The target was the PH domain of human oxysterol-binding protein-related protein 11.

Target sequence: MENVYGYLMKYTNLVTGWQYRFFVLNNEAGLLEYFVNEQSRNQKPRGTLQLAGAVISPSDEDSHTFTVNAASGEQYKLRATDAKERQHWVSRLQICTQ

Starting antibody Fv, numbered sequentially along each chain: VH: EVQLVQSGAEVKKPGASVKVSCKASGYTFTRYAIHWVRQAPGQGLEWIGGIFPHDGKTVYRRKFQGRVTMTADTSTSTVYMELSSLRSEDTAVYYCARTTDYGSLGVWGQGTLVTVSS VL: DVQVTQSPSSLSASVGDRVTITCRSSQSVLSKDGYDDLSWYLHKPGKAPQLLIYEASTRASGVPDRFSGSGSGTDFTLTISSLQPEDFATYYCMQSASSPSTFGQGTKVEIK

All structures and binding changes described here were predicted by computation rather than measured.

## Variant 1: light D33E

Introducing light D33E into CDR-L1 raised the binder's predicted affinity for the target. The aspartate had formed a salt bridge with target K10 and a hydrogen bond with target Y34, but it also sat near target E74, another negative charge.

Glutamate kept both bonds, packed against Y34 and no longer lay close to E74. Its extra methylene probably let the carboxylate reach its partners with less repulsion. This variant became the baseline, the design on which further mutations were made and against which they were judged.

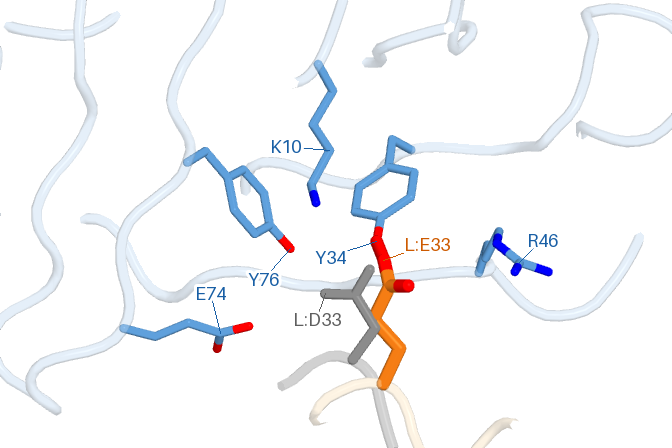
Light D33E, with the old side chain in gray, the new one in orange, and target K10, Y34, R46, E74 and Y76 in blue. Each close-up shows one of several predicted models, with close polar atoms joined by dashes; the discussion ignores those that don't recur across predictions.

## Variant 2: heavy D101L

For the heavy D101L variant, binding was expected to be weaker than the baseline's. In CDR-H3, the aspartate had rested against target V36 while its backbone hydrogen-bonded to target Q19 and R21. Leucine held on to V36 and R21 but lost the bond to Q19.

Light E33 picked up contacts with target R21 and R46, apparently without making up the difference. The bulkier leucine may have shifted the loop, which is one way a side chain can disturb a backbone bond. Heavy D101 stayed.

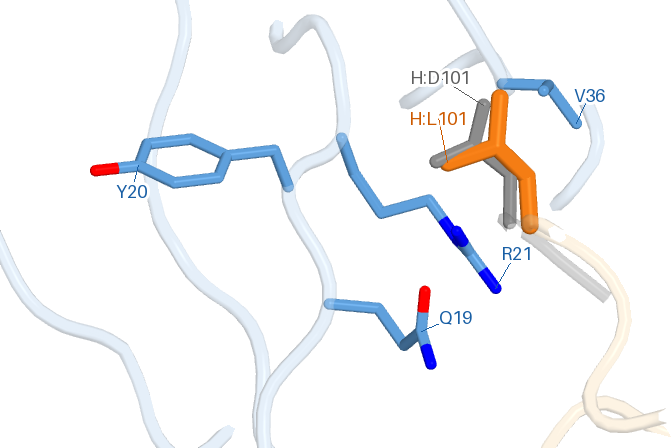
Heavy D101L beside target Q19, Y20, R21 and V36.

## Variant 3: heavy H54V

Relative to the baseline, heavy H54V made the modelled interaction stronger. This CDR-H2 histidine had packed only against target M9, whereas valine also reached target W18 and R79. A compact nonpolar side chain plausibly suited the surface formed by methionine, tryptophan and the hydrocarbon stem of arginine.

Its neighbors adjusted too. Heavy F52 moved from target M9 and W18 to T16 and G17, and heavy D55 traded its salt bridge with target R79 for a hydrogen bond to W18. The mutation joined light D33E in the baseline.

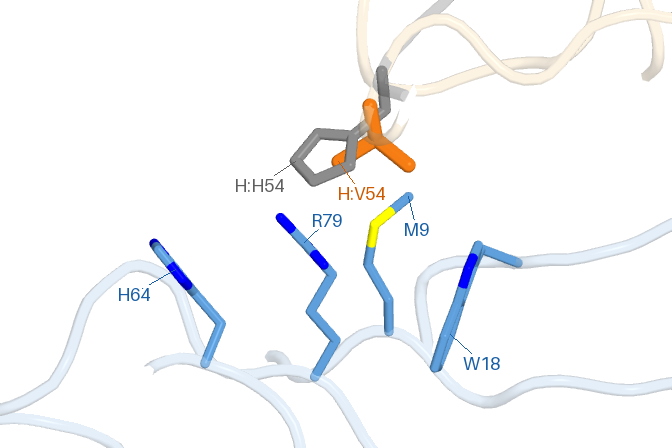
Heavy H54V with target M9, W18, H64 and R79.

## Variant 4: heavy V54D + light E55Q

Against the baseline, heavy V54D + light E55Q was predicted to lose on binding by a wide margin. Heavy V54 had been nestled against target M9, W18 and R79, and light E55 in CDR-L2 had formed a salt bridge with target R46.

The mutant could not be placed reliably on the target, so there were no new contacts to inspect. Putting a charge on a largely nonpolar patch could have been costly, as could neutralizing an arginine's partner, but this pair could not separate the effects. Neither mutation was kept.

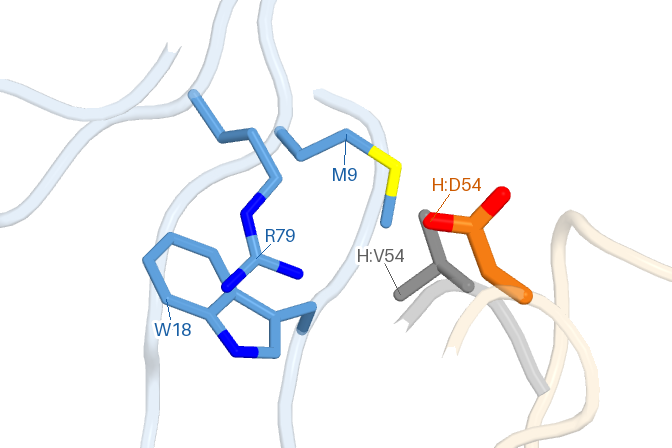
Heavy V54D and target M9, W18 and R79.

## Variant 5: light E33W

Introducing light E33W sharply lowered the computed affinity. In the current baseline, the glutamate hydrogen-bonded to target Y34, formed a salt bridge with target R46 and packed against both. Tryptophan lay against target K10, E74 and Y76 instead.

Across the interface, heavy V54 lost touch with target R79, and heavy D55 lost its bond to target W18. The large ring seemed a poor substitute for a well-placed carboxylate and may have nudged the whole binder. Light E33 remained.

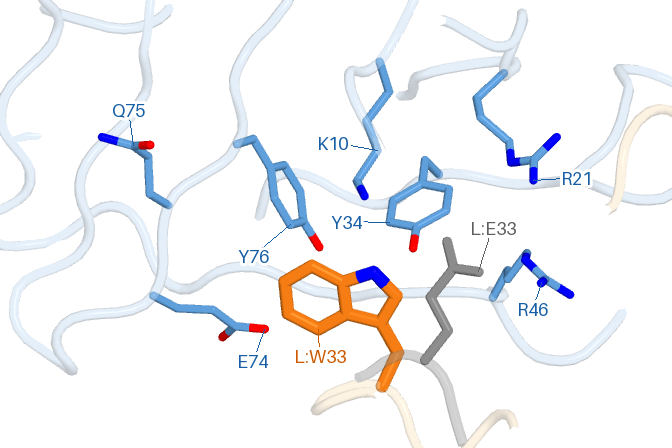
Light E33W among target residues including K10, Y34, R46, E74 and Y76.

## Variant 6: light D37K + light S96H

For the light D37K + light S96H variant, expected binding was on par with the baseline's. Light D37 in CDR-L1 had only grazed target N13, and lysine there brought a positive charge near target R46. In CDR-L3, histidine preserved the backbone hydrogen bond that serine had made to N13.

Light E33 lost its salt bridge and packing at target R46, stopped packing on Y34 and came near E74, while heavy F52 gained contact with target V15. These mostly unfavorable-looking changes did not readily explain a tie. The baseline was left as it was.

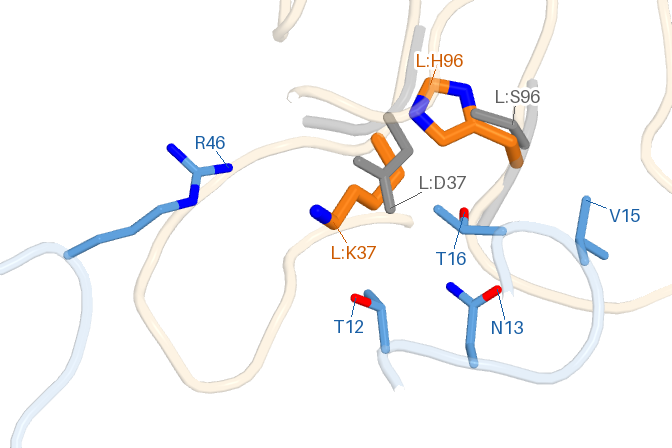
Light D37K + light S96H with target T12, N13, V15, T16 and R46.

## Variant 7: heavy A33N + heavy Y102M

Relative to the baseline, heavy A33N + heavy Y102M made the predicted interaction neither stronger nor weaker. The CDR-H1 alanine had no consistent contact, whereas asparagine hydrogen-bonded to the target backbone at T16 and W18. In CDR-H3, methionine kept the tyrosine's packing with target V36 but not with R46.

Heavy F52 also let go of target T16, and heavy D101 lost its backbone bond to target Q19. Gains and losses may have cancelled, and the pair was not carried forward.

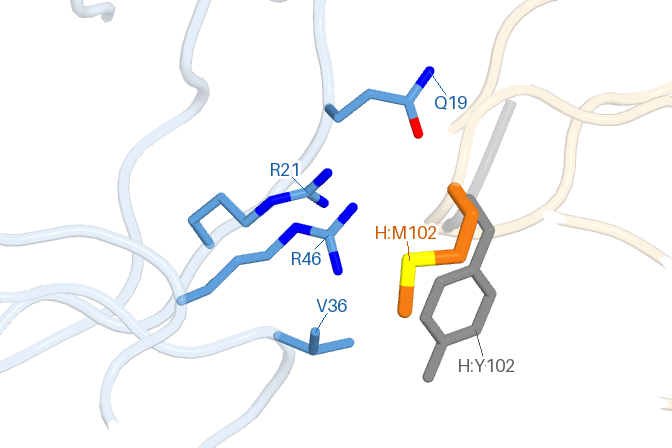
Heavy Y102M near target Q19, R21, V36 and R46.

## Variant 8: heavy T100K

Against the baseline, heavy T100K lost on predicted binding. The backbone of this CDR-H3 threonine had hydrogen-bonded to target Q19, which lysine merely brushed. Heavy D101 lost its own backbone bond to Q19, and light S101 came away from target V15, although light S99 gained packing with target L14.

As with heavy D101L, a larger side chain may have unsettled a loop that bound through its main chain. The threonine was retained.

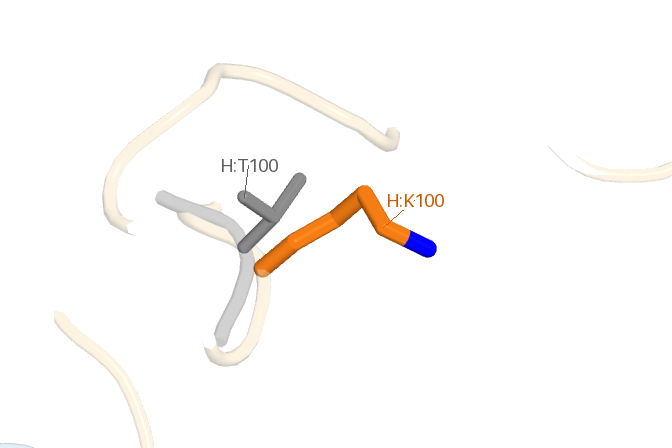
Heavy T100K, with no target residue near enough to be drawn.

## Variant 9: light E55A

Introducing light E55A greatly lowered the binder's modelled affinity. Alanine removed the carboxylate that had paired with target R46, and no trustworthy bound arrangement emerged.

Because this mutation came alone, it pointed to that salt bridge as an anchor. The same reading fit light E55Q in variant 4, though heavy V54D may also have contributed there. Light E55 stayed in place.

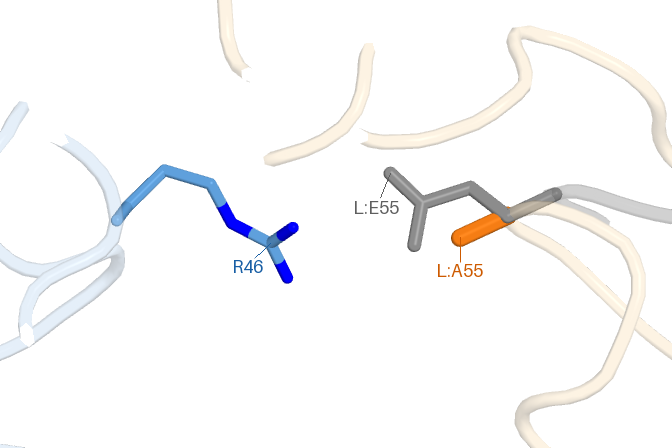
Light E55A and target R46.

## Variant 10: light S99W

For the light S99W variant, binding was expected to roughly match the baseline's. The CDR-L3 serine had made only glancing contact with target L14 and V15, while tryptophan packed against L14.

There was evidently room for a large ring, but the added contact may have been too peripheral to matter. The mutation was not adopted.

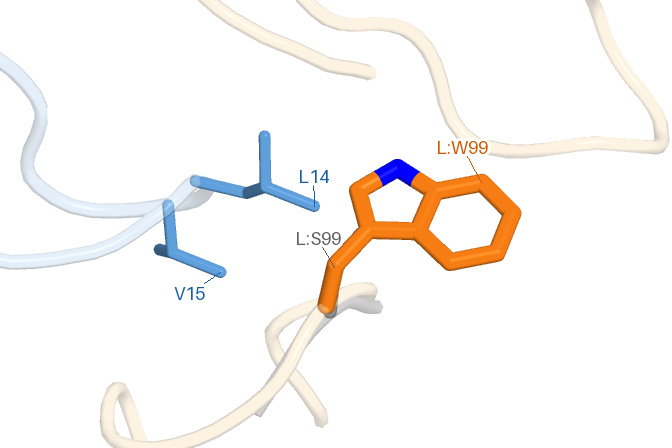
Light S99W beside target L14 and V15.

## Variant 11: heavy D55F + light A97S

Relative to the baseline, heavy D55F + light A97S weakened the computed interaction. Phenylalanine replaced the aspartate's hydrogen bond to target W18 with packing against target M9 and R79. Light position 97, in CDR-L3, hardly reached target N13 as either alanine or serine.

Heavy V54 lost contact with target R79 and heavy D101 lost its bond to target Q19, while light S99 settled against target L14. The contacts made heavy D55F the likelier cause, but it was not tested alone. Both mutations were dropped.

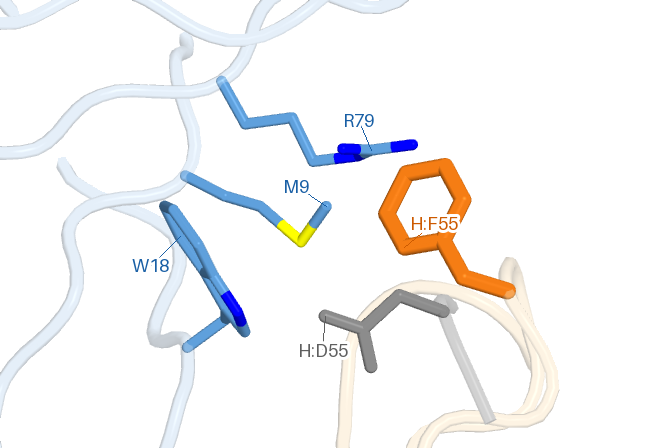
Heavy D55F with target M9, W18 and R79.

## Variant 12: light S96H + light S101I

Against the baseline, light S96H + light S101I was predicted to win on binding. Histidine again kept the backbone bond to target N13. Further along CDR-L3, isoleucine packed against target V15 as serine had, and the framework residue heavy W47 now met V15 too.

A more hydrophobic enclosure around that valine was a plausible explanation. However, light S96H had previously appeared only alongside light D37K, so neither mutation could take sole credit. Both entered the baseline.

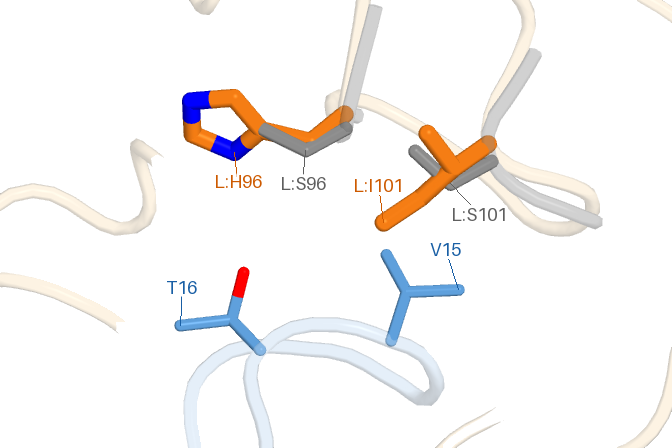
Light S96H + light S101I with target V15 and T16.

## Variant 13: heavy Y102V + light I101W

Introducing heavy Y102V + light I101W caused a large drop in predicted affinity. Valine kept the tyrosine's contact with target V36 but did not reach R46. Tryptophan touched target T16 as well as V15, and light S99 also gained contact with V15.

Meanwhile, heavy H35 lost its hydrogen bond to the backbone of target V15, and light H96 lost its backbone bond to target N13. Tryptophan may have crowded this target loop, though the smaller residue at heavy 102 could also have hurt. The pair was set aside.

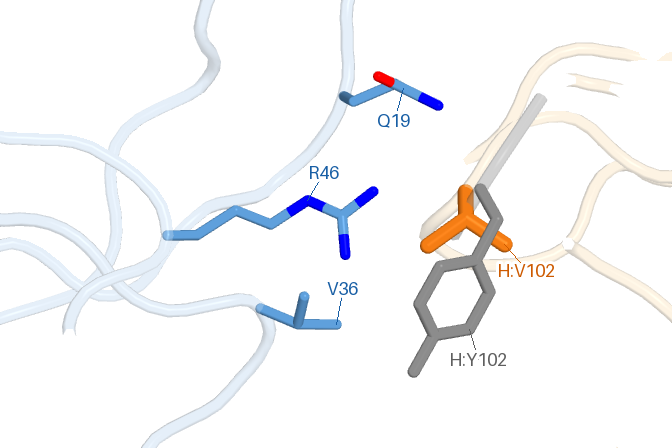
Heavy Y102V near target Q19, V36 and R46.

## Variant 14: heavy D55V

For the heavy D55V variant, expected binding was weaker than the baseline's. Valine packed against target W18 and R79, but its side chain could not supply the aspartate's hydrogen bond to W18.

Together with variant 11, this suggested that nonpolar packing did not replace a polar partner here, even though valine had helped next door at heavy 54. The aspartate was kept.

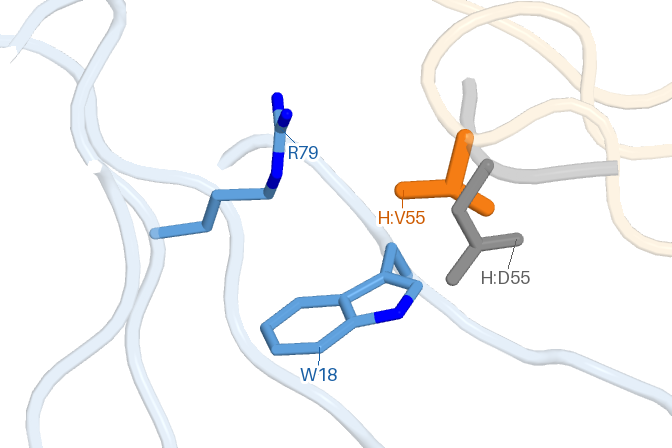
Heavy D55V beside target W18 and R79.

## Variant 15: heavy F52L

Relative to the baseline, heavy F52L made the modelled interaction much weaker. The CDR-H2 phenylalanine had lain across target V15, T16 and G17, whereas leucine packed against target W18. Heavy V54 lost target R79, and heavy D55 lost its bond to W18.

A backbone bond from heavy T100 to target Q19 and a salt bridge from light E33 to target K10 appeared but did not compensate. A flat ring probably fit the backbone around the target's glycine better than a branched side chain could. Heavy F52 remained.

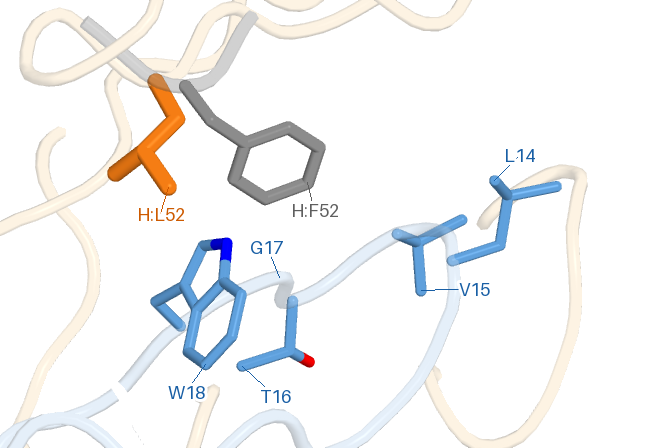
Heavy F52L along target L14, V15, T16, G17 and W18.

## The resulting design

The best design overall was variant 12, which carried heavy H54V + light D33E + light S96H + light S101I. Its interface was modelled with confidence, and its predicted binding was far stronger than that of the starting antibody.

Final sequence: VH: EVQLVQSGAEVKKPGASVKVSCKASGYTFTRYAIHWVRQAPGQGLEWIGGIFPVDGKTVYRRKFQGRVTMTADTSTSTVYMELSSLRSEDTAVYYCARTTDYGSLGVWGQGTLVTVSS VL: DVQVTQSPSSLSASVGDRVTITCRSSQSVLSKEGYDDLSWYLHKPGKAPQLLIYEASTRASGVPDRFSGSGSGTDFTLTISSLQPEDFATYYCMQHASSPITFGQGTKVEIK

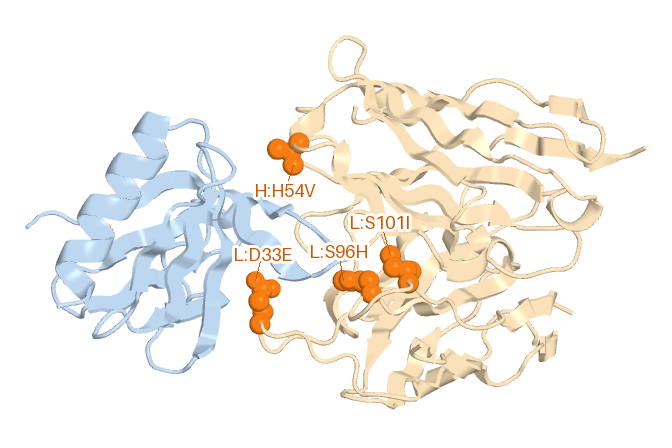
The whole final complex, with the target in pale blue, the binder in pale orange and the side chains that differ from the start as orange spheres.

Around target R46, the predictions favored acidic partners: glutamate at light 55, and glutamate over aspartate or tryptophan at light 33, where it also reached target R21 and Y34. Light Y35 and heavy Y102 added aromatic packing against R46.

On the target's V15 to G17 loop, they favored a fitted hydrophobic surface, with an aromatic ring at heavy 52 and isoleucine at light 101 in combination with light H96. Heavy W47 and V59 completed the packing around V15, and heavy H35 bonded to its backbone. Near target M9, W18 and R79, the preference was for a small nonpolar residue at heavy 54 beside a hydrogen-bonding aspartate at heavy 55.

The predictions argued against removing those acids, replacing the heavy F52 ring with leucine, or putting larger side chains at heavy 100 and 101, where the backbone met target Q19 and R21. Extra packing was generally a poor trade when it cost an existing hydrogen bond or salt bridge.